Shaping a nanobody against a bacterial DUF2442 protein

How does a binder grip a surface where small hydrophobic patches lie among charged and polar side chains? It has to cover the greasy parts while leaving each polar group either a partner or access to water. That is the problem this site on a bacterial DUF2442 domain-containing protein poses for a nanobody. All structures and binding changes here are computational predictions, not observations.

The target: MNPRVKAVKARDDYKLEITFSNGEVGMYDCSPLLNFGVFTELKDKIYFQQARAAHGTVVWPHEQDICPDTSYLDSVKIKKSPNKSLQRTGTKSRASTEFCRSAK

The starting nanobody: QVKLQESGGGLVQPGESLTLSCAVSVRLSSLVYLGWYRQAPGKQREMVASISTEGDEGYLDSVKGRFTVSRDNTKNTVKLQMNSLKPEDTAIYYCNALPEDDDPFESYWGQGTQVTVSS

Predicted starting complex, target first:
Amino acid sequence: MNPRVKAVKARDDYKLEITFSNGEVGMYDCSPLLNFGVFTELKDKIYFQQARAAHGTVVWPHEQDICPDTSYLDSVKIKKSPNKSLQRTGTKSRASTEFCRSAK
Amino acid sequence: QVKLQESGGGLVQPGESLTLSCAVSVRLSSLVYLGWYRQAPGKQREMVASISTEGDEGYLDSVKGRFTVSRDNTKNTVKLQMNSLKPEDTAIYYCNALPEDDDPFESYWGQGTQVTVSS
């Protein structure tokens, strides 16, 4: 089972900084989603900033969510600069065309 | 619980202006998001304008330069100034608010106000 979303912070350029339940931190790029269905609302940066961690994934107030597995598999893991480096995860990005059922 | 009530809709001719107001039952500073949405018959609801607690504004591309969102903290209202109205702006307009809250996502909607721009 892939790690679940524990915390999320909206960043510039439609990116999310996600902290996962296993302690990994990843950067998830939402820009490929912006032309699809309910995700078009995310084009408004003020609305995009309302992302929250819930139910093991990233959600927005009007029922947009990202598949928990997609949020982990498609995020680019960030190497921490202090005395700790991100481990070799072996995780590959998947194509952005795969969405969770609830995200449509 | 947050209650929202829109007002200021009506029937106007193309090129005219309207000001919509959204009365909010709590202090505006307790809300992290306020947005104006619209829904025309047979269409999906779309965001028109939004405002953050810091005063940043967002707009639908087709209304940029014509619509302006603003807050009046003393009256606990959010306003939408709509200038140069076009027939395609005809819709029911709703305000939406998200309180600062760690509980499950809850956002609140008003009842809506009709804006009709004659063709």

Numbering runs sequentially along each chain, not by an antibody scheme. Every change is in the binder, and each step is made on, and compared with, the best design so far.

In CDR3, L98 rests against target Q50 and P61, while S107 grazes target P61 and H62. Is predicted binding gained or reduced with L98S+S107L? Greatly reduced, and no reliable complex emerges. Serine may be too small and polar to replace leucine, though the two changes cannot be separated.

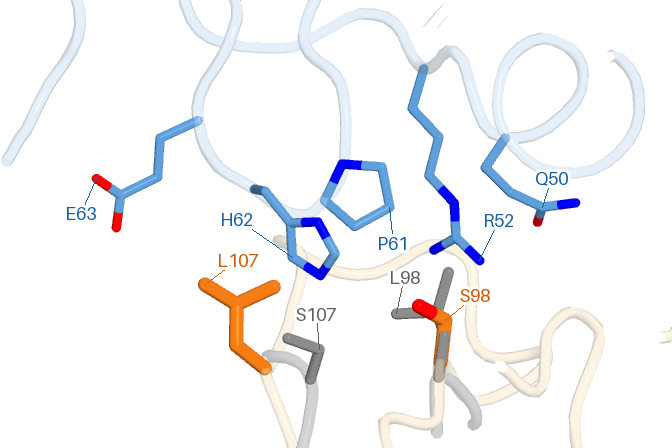
L98S+S107L near target Q50, P61 and H62, with old side chains gray, new ones orange and target residues blue. The close-ups each come from a single predicted structure, whose polar contacts are dashed; some don't hold up in repeat predictions, and the text doesn't count them.

Y33 in CDR1 lies against target I46, Y47 and Q50, and F105 in CDR3 against target R52, V59 and P61. What is the verdict on Y33R+F105H? Strongly detrimental in the prediction, with the binder's placement uncertain. Both patches probably lose hydrophobic cover.

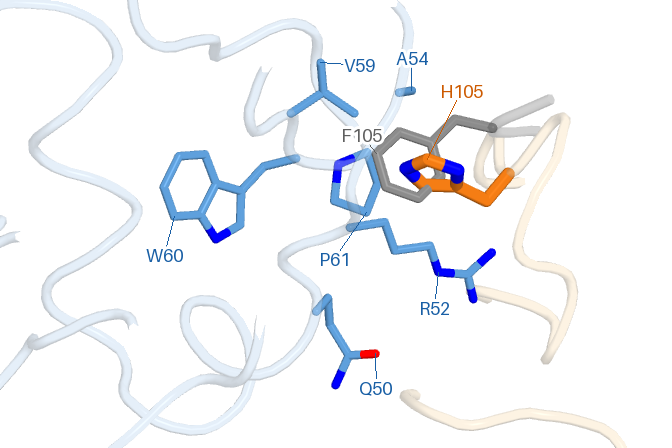
F105H overlaid on the earlier pose, beside target R52, V59 and P61.

Y33R+P99L replaces the same tyrosine along with a CDR3 proline that skims target R52. Better, worse or a tie? Predicted to be far worse, again without a dependable structure. With F105 untouched, suspicion falls on the loss of Y33, although removing proline could also reshape the loop.

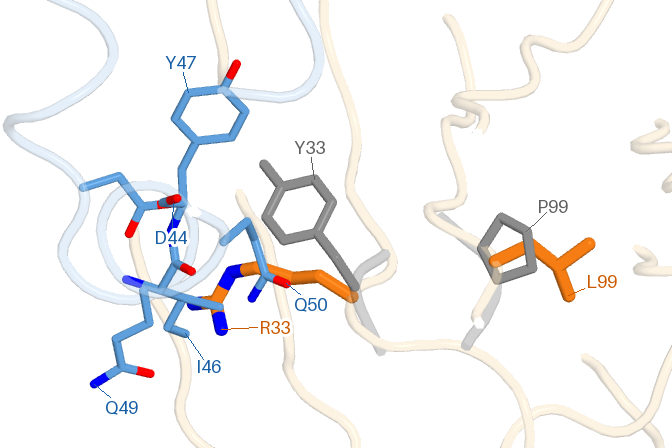
Y33R+P99L overlaid on the earlier pose, with target I46, Y47 and Q50.

Y33I+I51Q+F105Y+S107Y alters both aromatic contacts and two marginal ones, I51 by target I46 and S107 by target P61 and H62. Would it compromise the binder's hold? Yes, severely, the model predicts. With four changes and no trustworthy complex, the cause stays open.

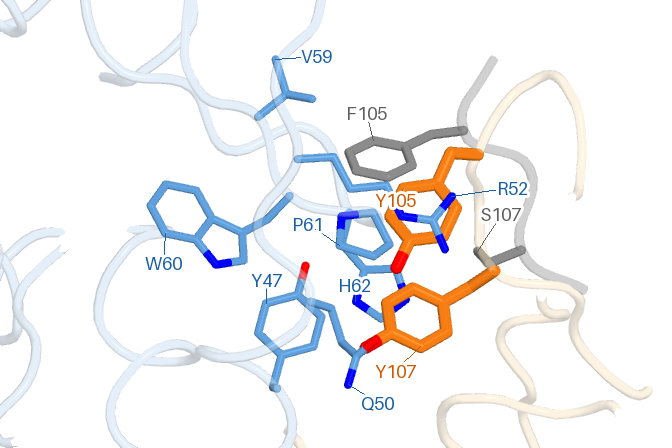
F105Y+S107Y overlaid on the earlier pose, near target V59, P61 and H62.

S52 in CDR2 touches target I46, while D102 in CDR3 has no steady partner. Is binding gained or reduced with S52N+D102T? Gained, by a large predicted margin, and both changes carry forward. Binder N52 keeps the I46 contact and hydrogen-bonds to target Q49, while T102 forms hydrogen bonds with target R52, including through backbone. These neutral polar residues seem to find partners their predecessors missed, though neither can claim the gain alone.

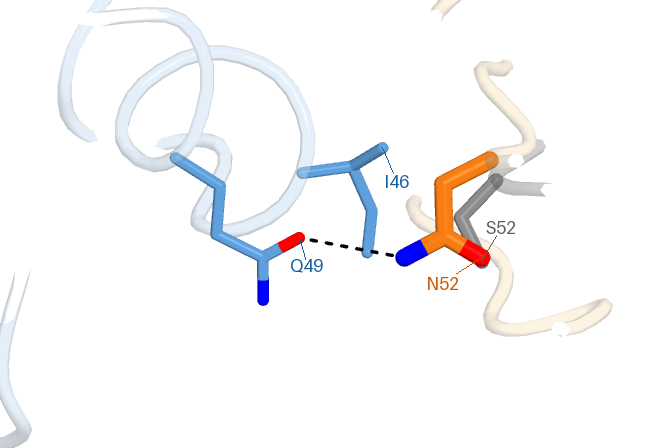
S52N beside target I46 and Q49.

Binder L98 now leans on target Q50, and G58 in CDR2 brushes target D44 and I46. The verdict on G58S+L98A? Highly detrimental, by prediction, leaving no convincing arrangement. Alanine may leave a gap, and position 58 may have little room for a side chain.

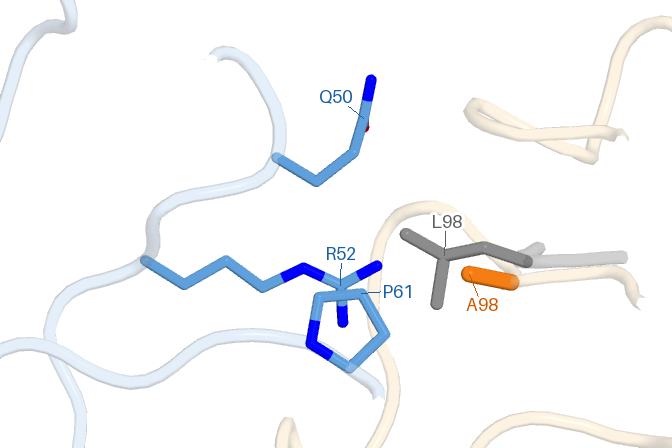
L98A with target Q50, R52 and P61.

D56G+L98I changes that leucine and a CDR2 aspartate at the fringe of target I46. Better, worse or a tie? Better in the model, so both stay. G56 remains peripheral, while I98 trades target Q50 for Y47 and P61. Binder P104 now meets target A54, and F105 exchanges target R52 and W60 for H55 and E63. Isoleucine's different branching may reseat CDR3, though the glycine could contribute too.

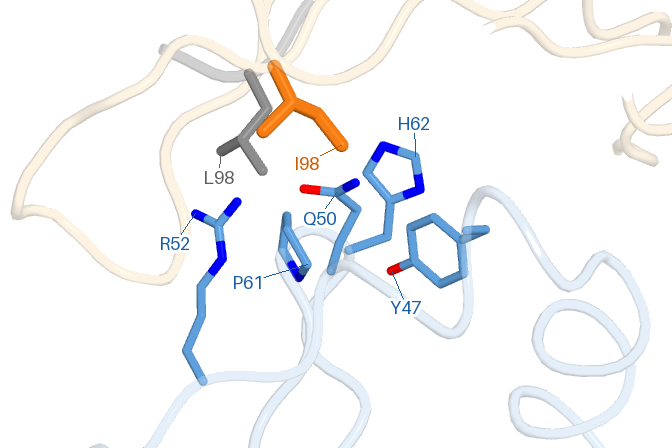
L98I among target Y47, Q50 and P61.

Binder Y33 still covers target I46, Y47 and Q50, and P104 touches target A54. Would Y33I+P104V compromise the hold? Yes, it is expected to weaken greatly. I33 misses I46, and V104 has no steady contact. Binder N52 loses its bond to target Q49 and F105 leaves target H55, although S107 gains a hydrogen bond to target H62. Isoleucine apparently cannot span what the ring does, and proline may help shape the loop.

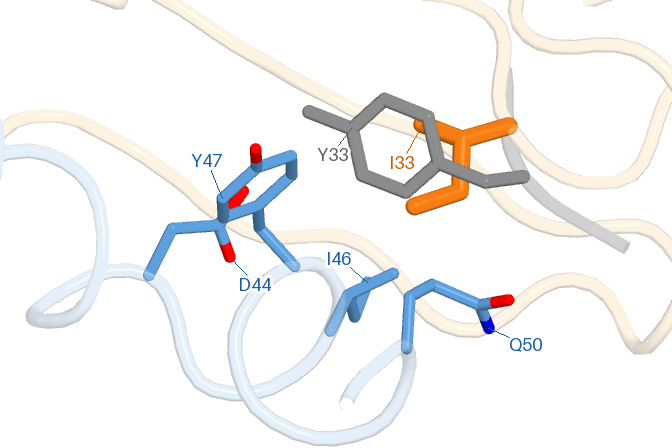
Y33I facing target I46, Y47 and Q50.

V32Q+N52H+P104Y+S107T alters N52, partner of target I46 and Q49, and P104, partner of target A54. V32 only skirts target Q50 and R52, as S107 does target H62. Is predicted binding gained or reduced? Sharply reduced. No credible complex remains, so contacts cannot identify the culprit.

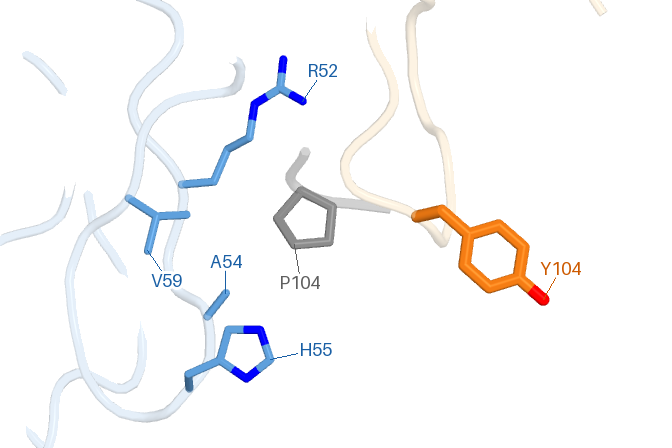
P104Y overlaid on the earlier pose, near target R52, A54 and H55.

Binder F105 sits against target H55, V59, P61 and E63, E57 grazes target I46, and E54 and D101 lack steady contacts. The verdict on E54Y+E57T+D101S+F105Y? Predicted to be beneficial, and all four are kept. Y105 preserves the ring's contacts and adds a hydrogen bond to target D65, while the other three gain no partners. The hydroxyl is a plausible explanation, but removing three negative charges could also help at a site bearing several acidic residues.

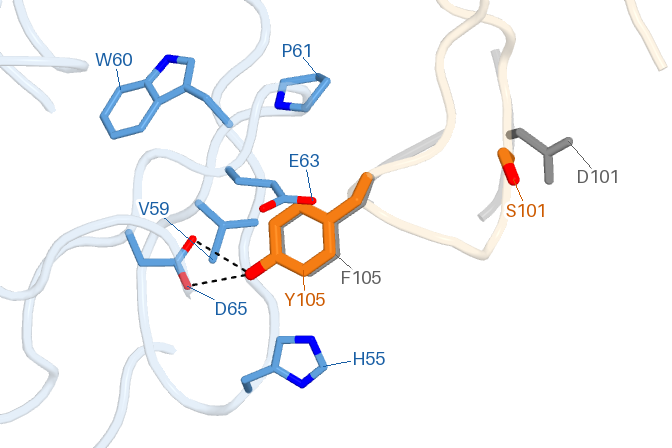
F105Y+D101S with target H55, V59, P61, E63 and D65.

G56K+T57I replaces two residues that only just reach target I46. Better, worse or a tie? A predicted tie, so the best design so far stands. Both contacts remain slight, suggesting that these side chains largely face solvent.

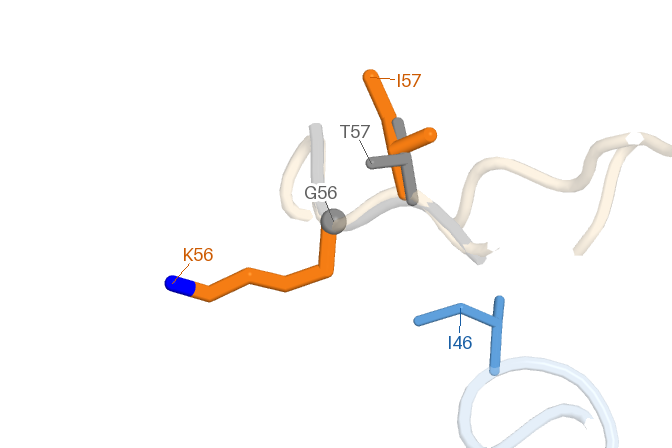
G56K+T57I near target I46.

G58T+Y105Q changes the glycine beside target D44 and I46 and the tyrosine bonded to target D65. Would it compromise the hold? Yes, badly, in the prediction, and the binder finds no definite position. Glutamine can hydrogen-bond but lacks a ring's broad face, and threonine may crowd position 58.

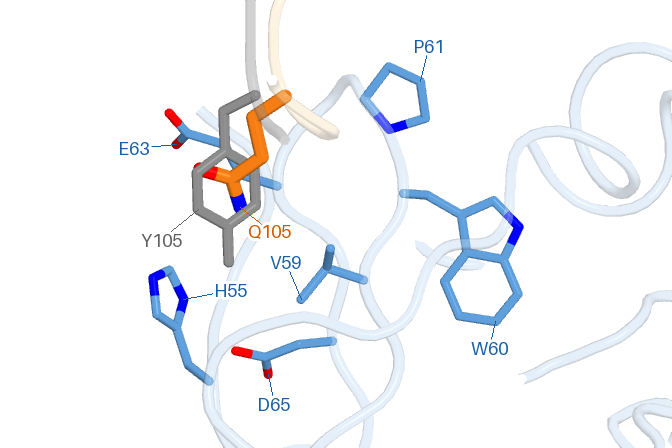
Y105Q among target H55, V59, P61 and D65.

Binder Y33 retains its patch, while N52 at this point touches target I46 without the Q49 bond. Is binding gained or reduced with Y33H+N52V? Much reduced, the model says, with no reliable structure to inspect. Histidine may be too small and polar to stand in for tyrosine, but valine could share the blame.

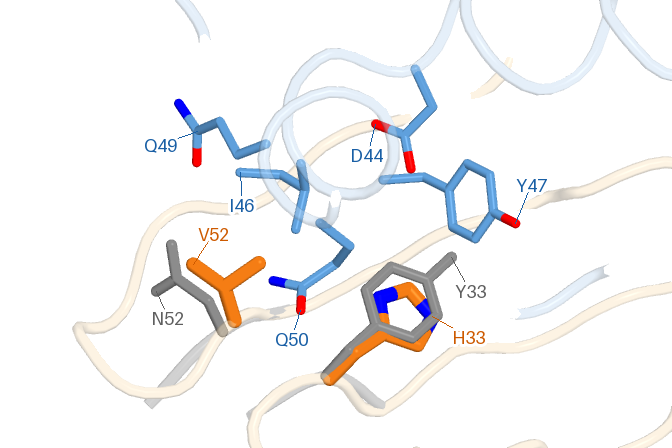
Y33H+N52V overlaid on the earlier pose, by target I46, Y47, Q49 and Q50.

S50 in CDR2 hydrogen-bonds to target D44 and touches I46, while P104 now contacts target R52 and A54. The verdict on S50N+P104E? Very detrimental to predicted binding. N50 keeps serine's contacts, but E104 has no steady partner. Binder Y105 loses target H55 and E63, and Y37 loses its packing against target E41. This suggests that the proline positions its aromatic neighbor, though the larger N50 might also shift the binder.

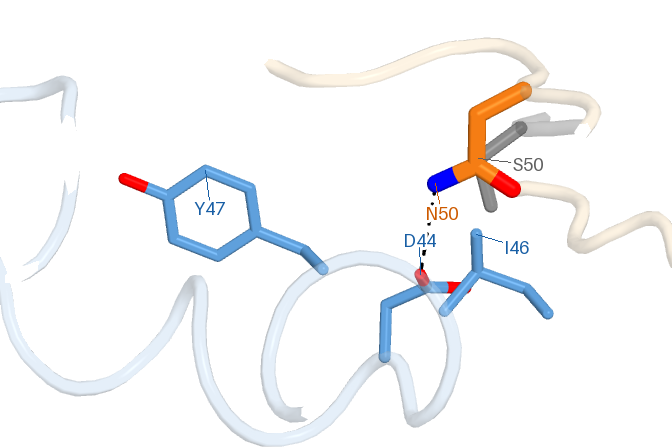
S50N beside target D44, I46 and Y47.

V32Q+G58R enlarges two residues in glancing contact, V32 with target Q50 and R52, and G58 with target D44 and I46. Better, worse or a tie? Far worse, as computed, with the complex unresolved. Position 58 may need glycine's size or backbone freedom, though V32Q is not cleared.

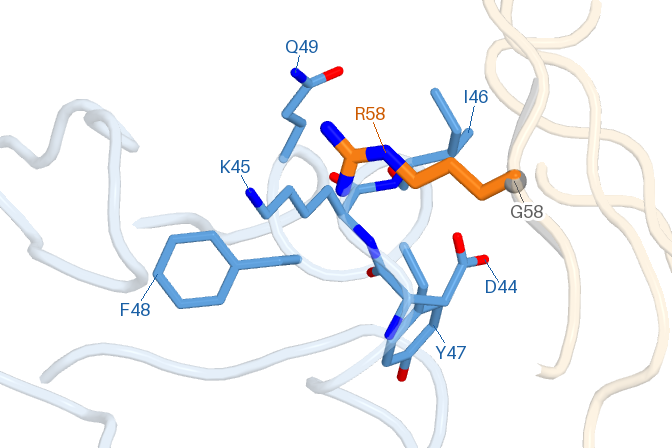
G58R overlaid on the earlier pose, near target D44, K45 and I46.

Y33P+G56T replaces the ring over target I46, Y47 and Q50 and the glycine at the edge of I46. Would it compromise the hold? Yes, a large loss is predicted, with no settled binding geometry. Since position 56 has accepted lysine, the likelier cause is proline, which removes the aromatic surface and constrains the backbone.

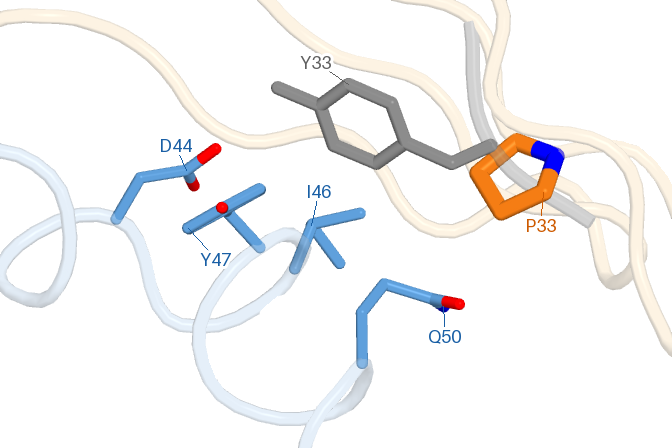
Y33P overlaid on the earlier pose, with target I46, Y47 and Q50.

Neither Y54 nor E100 of the binder steadily touches the target. Is binding gained or reduced with Y54K+E100L? Neither; predicted binding is about unchanged, and the pair is not kept. The replacements make no steady contact either, which probably explains the indifference.

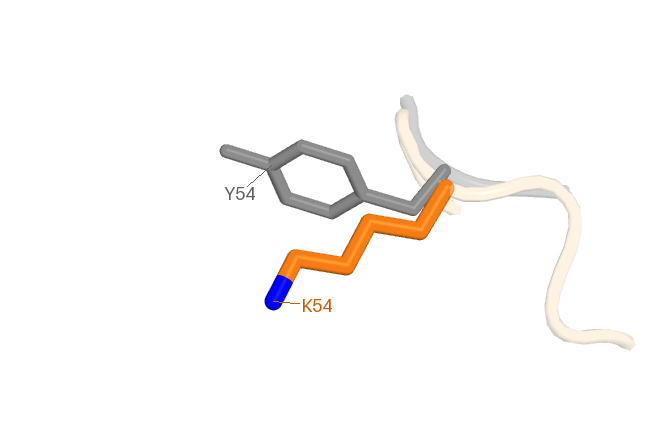
Y54K, with no target residue close enough to draw.

The best design overall carries S52N+E54Y+D56G+E57T+L98I+D101S+D102T+F105Y. It is predicted to bind far better than the start, with a confidently modelled interface.

Its sequence: QVKLQESGGGLVQPGESLTLSCAVSVRLSSLVYLGWYRQAPGKQREMVASINTYGGTGYLDSVKGRFTVSRDNTKNTVKLQMNSLKPEDTAIYYCNAIPESTDPYESYWGQGTQVTVSS

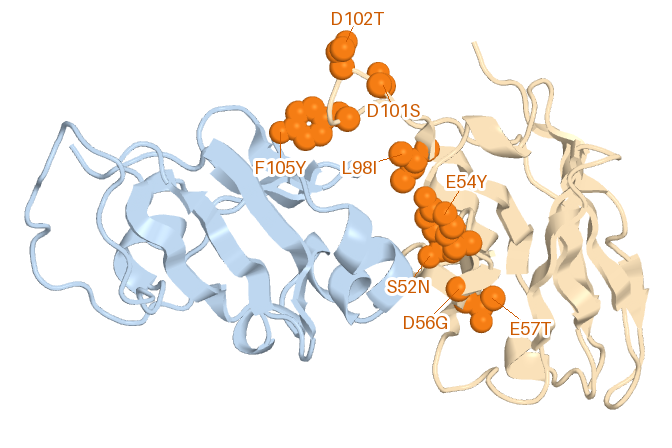
The final complex, with the target pale blue, the binder pale orange and side chains that differ from the start as orange spheres.

So what does this target want? The predictions favor two aromatic anchors: binder Y33 across the target's helical I46, Y47 and Q50, and Y105 across target H55, V59, P61 and E63, with a hydrogen bond to D65. They also favor a bulky aliphatic residue at binder position 98 against target P61, proline at 104 against target R52 and A54, and the neutral polar pair N52 and T102, although that pair's early hydrogen bonds do not persist in the final model.

Several contacts present from the start complete the interface. Binder Y37, S50 and N96 hydrogen-bond to target E41, D44 and H62 respectively, while framework M47 and W109 rest against target D44 and H62. Of these binder residues, only S50 is ever varied.

Binder positions 54, 56, 57 and 100 appear tolerant. The predictions disfavor designs that replace Y33 or P104, shrink residue 98, put histidine or glutamine at 105, or give G58 a side chain. Because every step combines changes, each of these preferences is an inference from the pattern.